Q: What surface does the binder cover? The target is a bacterial STAS domain-containing protein, and the binder is a 69-residue minibinder.

Target: MNLALNSSSLTSELAPGVSKPSTIVLQPSGALDRESREHFQQTLEEALDQAIEGVIVDLIWVEAIDAEGVTALVAGIEKAASLGKAISFQSMSHSTRIAMEAEWDRQRAIRFGSWSDRFKADLEHFLDNLAQ

Starting binder: DELEDAFIVANFLAFDSDRLESVVTSRERDDDGEIYFKIVARLKDGKEIAIYVYEDEDGEVEMKIEKVN

This is the structural model for those sequences.
């Protein structure tokens, strides 16, 4: 159970049973892995249910991520899409990003097929051209 | 749902890019009431891009990218 409890409300006033936070910020810590995945995914999904506009997942304290961690992040994106709410991910360390990218590329290739490669190529080409 | 799958892919690609600092998403409706997804991402120099994920006239999922500023 490596989920750090961080919640902030953007509303200036609390009225029990009436006021929900506009945006919830989560700061998980430690590893996003098999041991933490279920708890983290549940916490993220509950935050998405409660927040009016969306959830920010601040990954500054995440030390490691594996296939189970990527699955939890994807599940959060899926729920945000179904609810029409925003989700944002921030502050990933370089080493964690490398590990996540490798696992995401594997899962993406299995789940989505060749059109997802086109999306990746299009984004990379756009960013390359923008840097010129 | 194919549109949601396209959004998942685009969102994760933007998040996974080491050239982008932050990603904010929204589900929106166009003038005809059709659902599409918008992803706003920031470059490290402060420029922003918008990524639109939608179904084209033929029902195929598409991604369009543009500079916001």
């Amino acid at each position: 159970m490596n989920l750090a409890l961080n919640s902030s409300s953007l509303t200036s006033e609390l009225a029990p049973g009436v006021s929900k936070p506009s945006t919830i910020v989560l700061q998980p810590s430690g590893a996003l892995d098999r041991e933490s995945r279920e708890h983290f995914q549940q916490t993220l999904e509950e935050a998405l249910d409660q927040a009016i506009e969306g959830v920010i997942v601040d990954l500054i304290w995440v030390e490691a991520i594996d296939a189970e961690g990527v699955t939890a992040l994807v599940a959060g994106i899926e729920k945000a899409a179904s609810l029409g709410k925003a989700i944002s991910f921030q502050s990933m360390s370089h080493s964690t990003r490398i590990a996540m990218e490798a696992e995401w590329d594997r899962q993406r290739a299995i789940r989505f097929g060749s059109w997802s490669d086109r999306f990746k190529a299009d984004l990379e080409h756009f960013l390359d051209n923008l840097a010129q | 749902d194919e549109l949601e799958d396209a959004f998942i892919v685009a969102n994760f690609l933007a998040f996974d890019s080491d050239r982008l600092e932050s990603v904010v998403t929204s589900r929106e409706r166009d003038d005809d009431g059709e659902i599409y997804f918008k992803i706003v991402a920031r470059l490290k120099d402060g420029k922003e891009i918008a990524i639109y994920v939608y179904e084209d006239e033929d029902g195929e999922v598409e991604m369009k990218i543009e500079k916001v500023n």

A: A largely hydrophobic surface formed by several helices and a strand. The binder's helix lies against target residues including I77, M100, W104 and F119, while its sheet reaches the target's strand and final helix. L59 and all residues numbered 70 or above are the target's; the others named here are the binder's. All structures and binding changes come from a model's assessment of each variant's interface, with nothing measured.

Q: Which label fits N11L: beneficial, detrimental or neutral?

A: Strongly detrimental, by prediction. Both side chains rest on target I77, so leucine finds no new partner. Along the binder's helix, V9 loses F119 and F15 loses L59, which suggests the mutation disturbs how the helix sits.

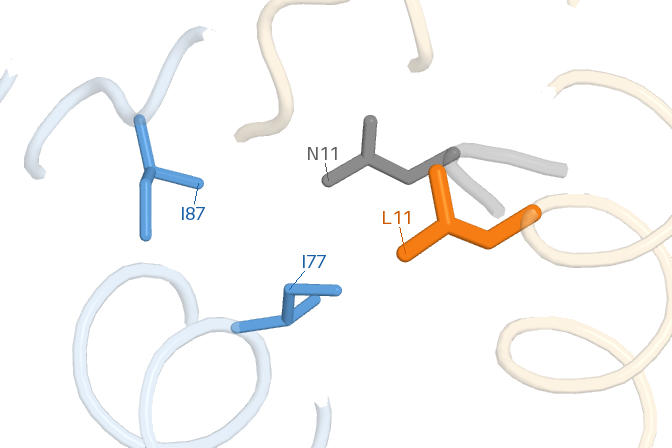
N11L beside target I77 and I87, with the old side chain gray, the new one orange and target residues blue. Dashes in these pictures mark polar contacts in a single prediction; the text counts only contacts that most of the models share.

Q: Is binding better after F12H with V24A, or not?

A: Not. It's predicted to be much worse, and the model cannot place the binder reliably. F12 fills a hydrophobic patch of target V70, L73, V74, I77, M100 and W104, which probably suits polar histidine poorly. V24 only grazes the target's strand, but its mutation could contribute too.

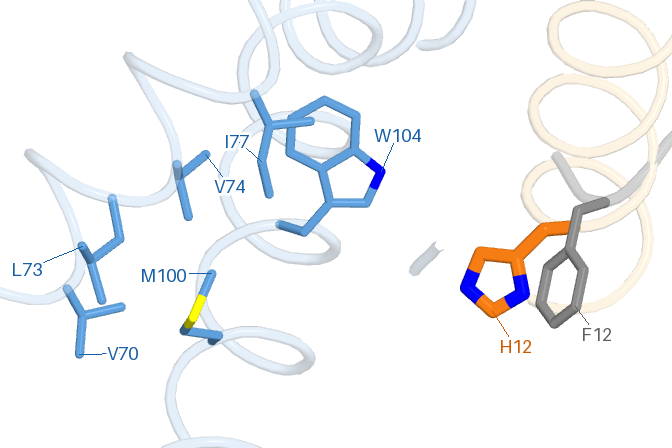
F12H among target V70, L73, V74, I77, M100 and W104.

Q: Is A6V with F15L something I'd regret ordering, binding-wise?

A: Probably; predicted binding gets far worse. F15 reaches target L59, F89, M92 and M100, whereas the smaller leucine packs only against F89, though the backbone hydrogen bond to R97 survives. V6 stays on W115 and trades F119 for F112. Either mutation could be responsible.

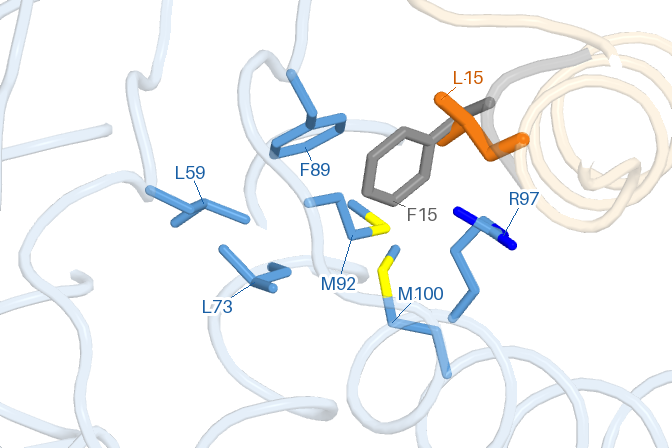
F15L with target L59, F89, M92, R97 and M100.

Q: How would you label V9N with F15I?

A: Detrimental, with a large predicted loss. Like leucine, isoleucine at 15 keeps F89 and the bond to R97 but gives up the rest of the pocket. N9 swaps target F119 for W104 and puts an amide among aromatic rings, where shedding its water is probably costly.

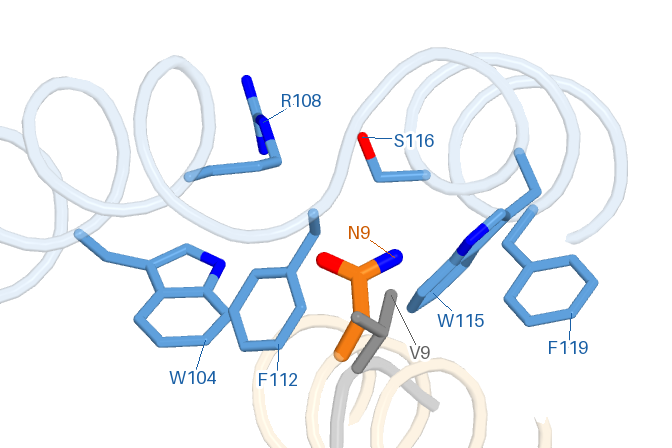
V9N with target W104, F112, W115, S116 and F119.

Q: Does I8D with L43F improve binding, or not?

A: No, the prediction is much worse, with no dependable docking. I8 lies against target I77 and E78, so aspartate would remove hydrophobic contact and bring like charges together. L43 touches target L130, where a ring might fit differently. This candidate can't separate the effects.

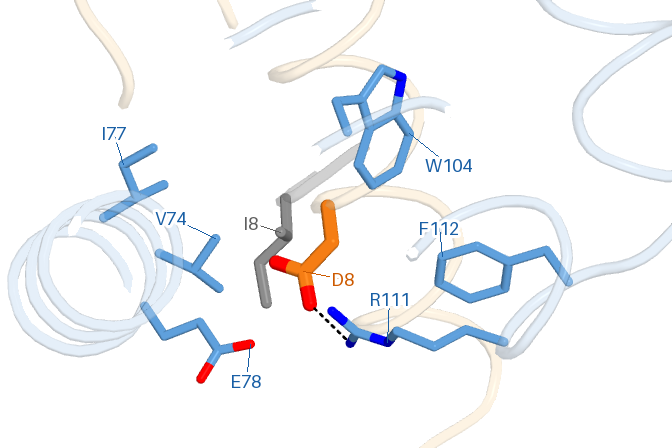
I8D near target V74, I77, E78 and W104.

Q: Would I regret R19K with I65R?

A: Probably; expected binding falls sharply. K19 preserves the salt bridge to target D128 but loses arginine's contact with L127. R65 keeps F126 and loses L123. A charged side chain may be a poor match for that hydrophobic face of the target's final helix.

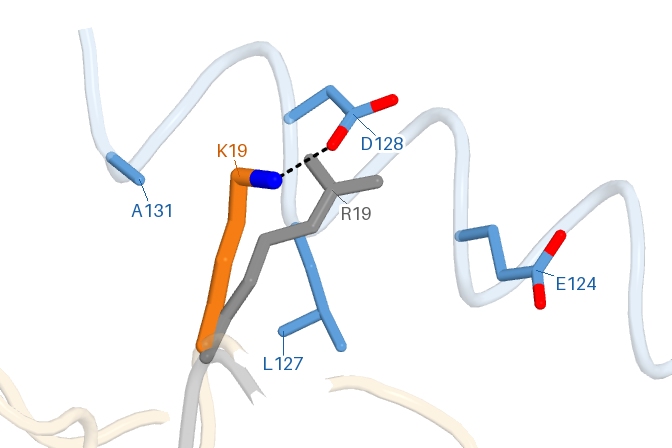
R19K beside target E124, L127 and D128.

Q: Beneficial, detrimental or neutral: A6G?

A: Beneficial, in the model, and it becomes the baseline. Alanine presses on target W115 and F119, while glycine hardly reaches them. Losing a methyl group might let the helix settle more comfortably against those rings, but the contacts alone don't explain the gain.

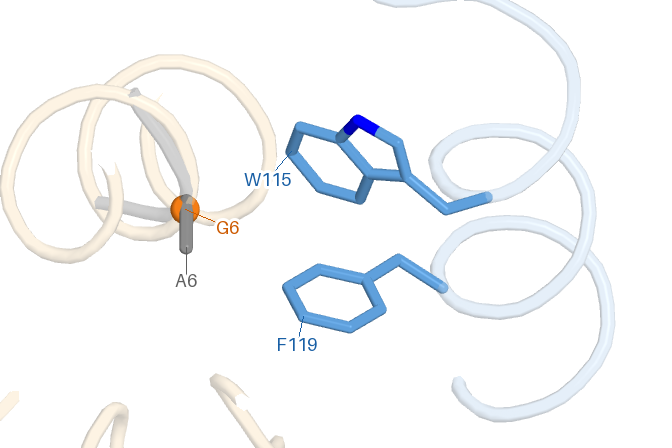
A6G next to target W115 and F119.

Q: Is binding better after L13I?

A: No. It's computed to be far worse, and the binder's placement becomes uncertain. L13 sits against target F119 and K120. Isoleucine is the same size but branches closer to the backbone, so with no other mutation involved, shape is the likely problem.

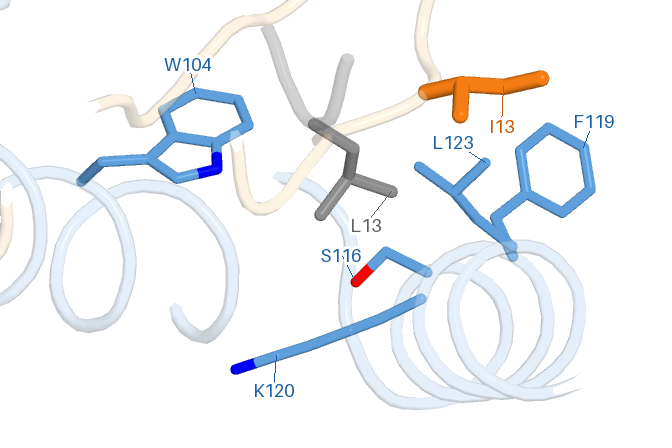
L13I near target F119 and K120, with the variant overlaid on the earlier design's pose.

Q: Is L13I together with T25L an order I'd regret?

A: Probably; predicted binding drops steeply. Here I13 does retain F119 and K120, but leucine at 25 cannot make threonine's side-chain hydrogen bond to the backbone of target I87. Binder F7 also loses I77, and F12 loses L73. Since L13I does badly alone, T25L's share is unclear.

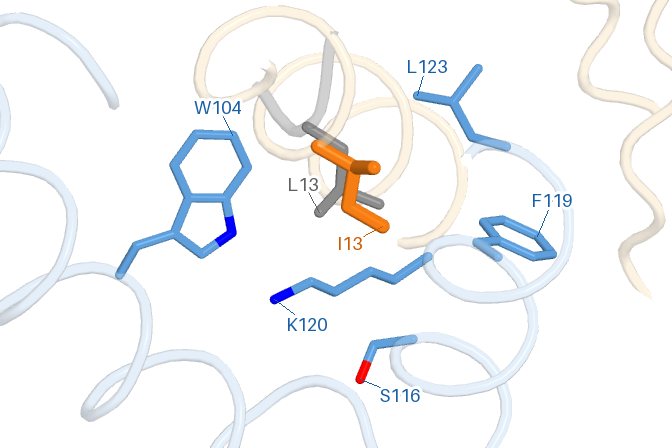
L13I with target W104, S116, F119, K120 and L123.

Q: What label goes on V9S with L13I?

A: Heavily detrimental, as modelled, with no trustworthy arrangement of the complex. V9 nestles among target F112, W115, S116 and F119, a space that small, polar serine would probably underfill. L13I could account for the result by itself, though.

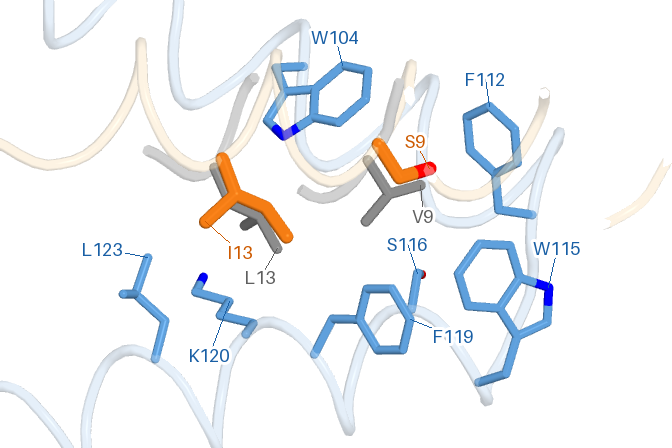
V9S and L13I near target F112, W115, F119 and K120, with the variant overlaid on the earlier design's pose.

Q: Is binding better with D5W and R27H, or not?

A: Not. The prediction is much worse. Despite its bulk, W5 touches only target F112, where aspartate also reaches W115. R27 hydrogen-bonds to the backbone of target A81 and S82 at the end of a helix. Histidine, probably too short for that job, only brushes A81.

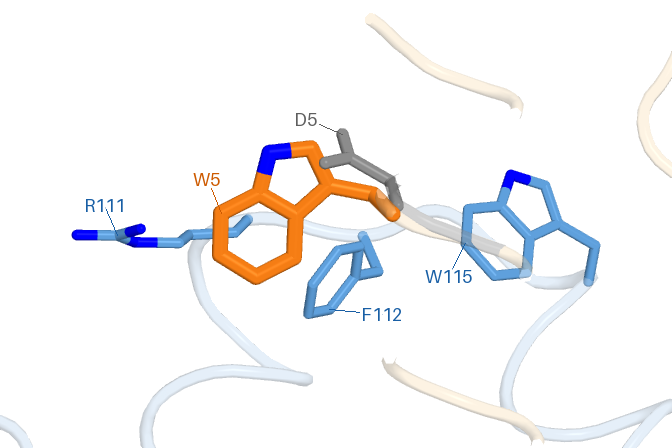
D5W near target R111, F112 and W115, with the old binder overlaid on the new pose.

Q: Would I regret ordering G6D with I8V?

A: Probably; modelled binding is far weaker. D6 puts a charge against target W115, where glycine leaves room. The shorter V8 keeps E78 but loses I77, and binder V9 comes away from F119. Crowding at one position and lost hydrophobic contact at the other are both plausible causes.

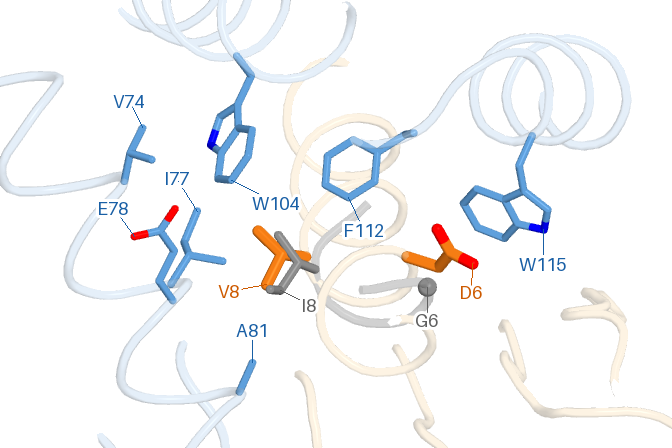
I8V and G6D with target I77, E78, F112 and W115.

Q: Which label for D18N with R19K?

A: Detrimental. The predicted loss is large, and the model finds no convincing way to dock it. D18 only skims target R97, though neutralizing it could remove some attraction. R19 contacts L127 and pairs with D128. Both candidates containing R19K fare badly, but neither isolates it.

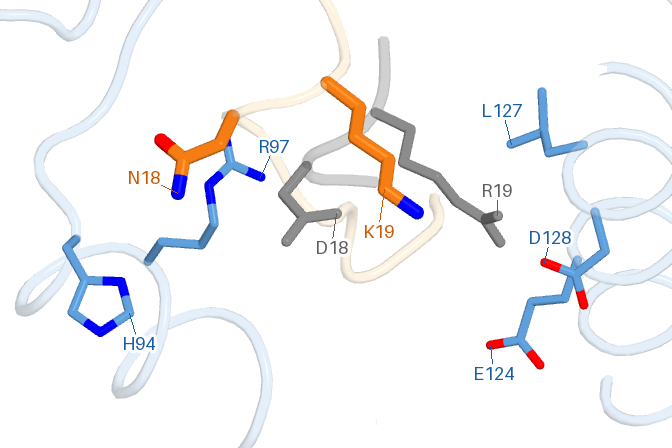
R19K and D18N near target R97, L127 and D128, with the variant overlaid on the earlier design's pose.

Q: Does binding improve after V9I with F37V?

A: No, it's expected to be much worse. I9 keeps all of valine's partners, while V37 no longer holds the contact that phenylalanine makes with target A81. Binder D16 also loses R97, M100 and E101. The pair may shift the binder, with neither mutation clearly to blame.

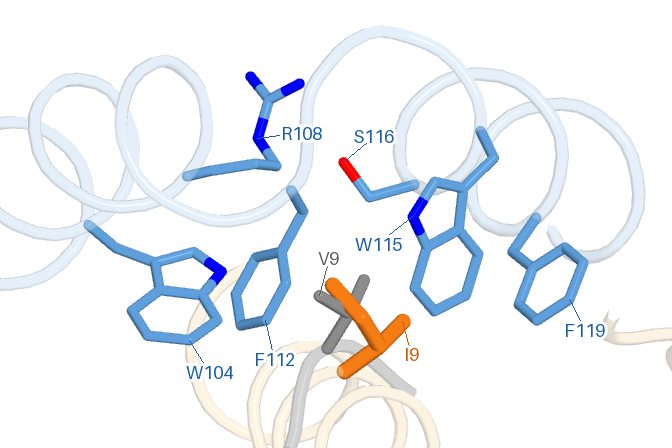
V9I among target F112, W115, S116 and F119.

Q: Is E4A with F15D one I'd regret?

A: Probably; computed binding gets far worse. A4 loses glutamate's contact with target A81. D15 touches S88 and F89 and hydrogen-bonds to the F89 backbone, but leaves L59, M92 and M100. A polar bond seems a poor substitute for filling that hydrophobic pocket.

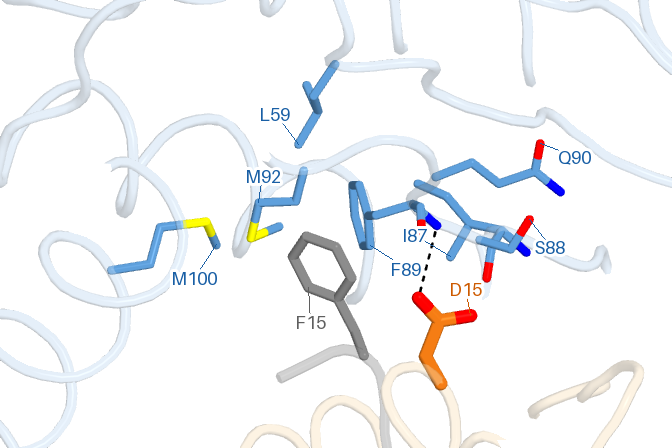
F15D with target L59, S88, F89, M92 and M100.

Q: Beneficial, detrimental or neutral for F12M with K67P?

A: Beneficial, by prediction, and both mutations join A6G in the baseline. M12 gives up target V70 and L73 but holds V74, I77, M100 and W104. Unlike histidine, methionine is hydrophobic and flexible, which may let it mould to the patch. P67 rests on target F126, which lysine only grazes in the previous baseline. Binder I8 also gains W104, and D16 no longer sits close to the like charge of E101. The credit belongs to the pair.

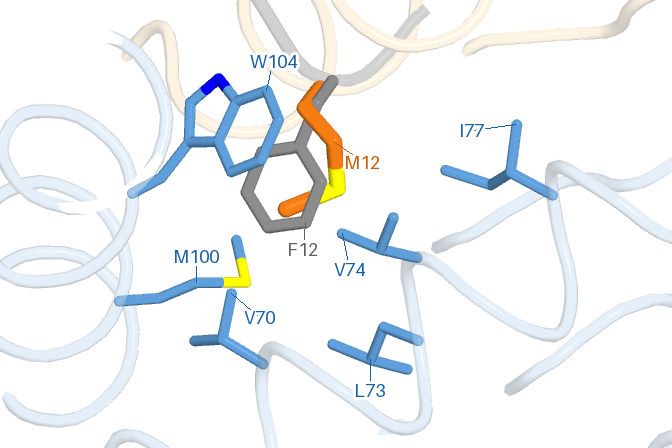
F12M among target V70, L73, V74, I77, M100 and W104.

Q: Is binding better after L20F, or not?

A: Not. It's predicted to be worse. The ring touches target L127 just as leucine does, adding no partner. Meanwhile binder L43 loses L130, and D16 comes close to E101 again, so the extra bulk may nudge its neighbours out of place.

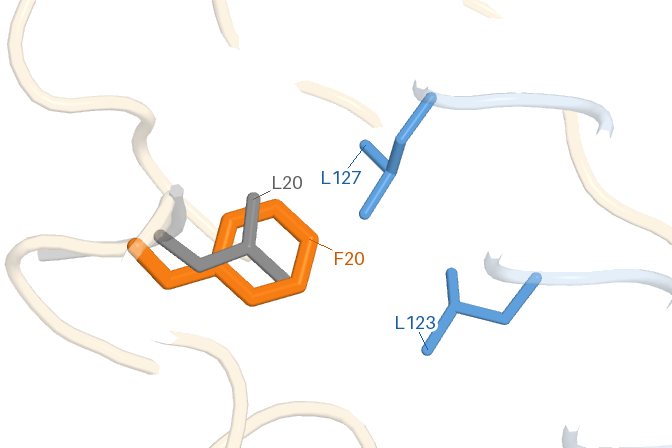
L20F beside target L123 and L127.

Q: Would I regret ordering D16I with S17N?

A: No, predicted binding improves, and both mutations enter the baseline. I16 keeps target M100 and E101, adds W104 and restores a backbone hydrogen bond to R97. An uncharged, hydrophobic side chain plausibly suits a spot between greasy residues and a glutamate. N17 retains serine's backbone bond to R97, so the visible gains centre on I16, although neither mutation is assessed alone.

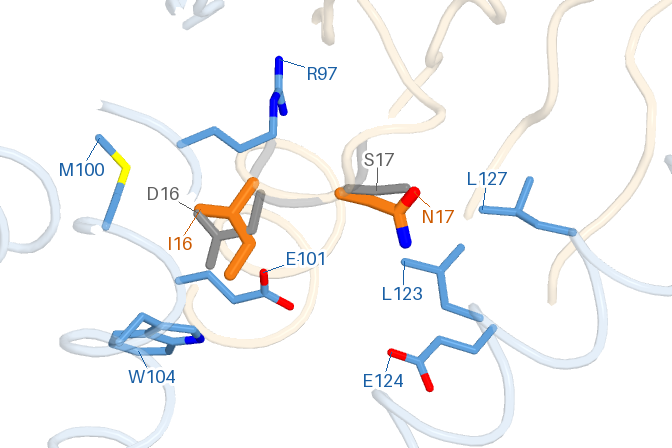
D16I and S17N with target R97, M100, E101 and W104.

Q: Which design comes out best overall?

A: The one carrying A6G, F12M, D16I, S17N and K67P. It is predicted to bind far better than the starting binder, with a confidently modelled interface.

Final binder: DELEDGFIVANMLAFINDRLESVVTSRERDDDGEIYFKIVARLKDGKEIAIYVYEDEDGEVEMKIEPVN

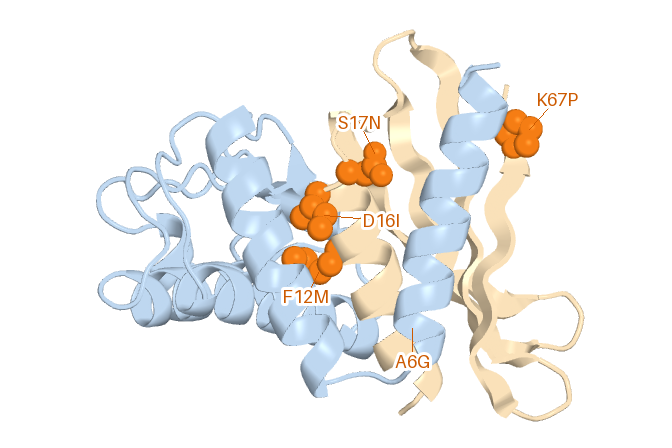
The whole final complex, with the target pale blue, the binder pale orange and side chains that differ from the start shown as orange spheres.

Q: So what does this target want from a binder?

A: The predictions favor a closely fitted hydrophobic face on the binder's helix. That means I8 by target W104, V9 among F112, W115 and F119, flexible M12 over V74 and I77, and L13 against F119. Aromatic F15 fills the pocket by F89 and M92, and I16 covers M100 and W104. Glycine is preferred at 6, and asparagine over leucine at 11.

Around that core, the favored design keeps backbone hydrogen bonds to target R97, binder R19 paired with D128, T25 bonded to I87, and R27 capping the helix at A81 and S82. Binder L20, L43, I65 and P67 supply nonpolar contact along the target's final helix.

The predictions argue against polar or charged replacements at 8, 9, 12, 15 and 65, and against a smaller side chain at 15, although that evidence comes from paired mutations. The single mutations N11L, L13I and L20F show that hydrophobicity is not enough: the predictions also favor avoiding isoleucine's branching at 13 and extra bulk at 20.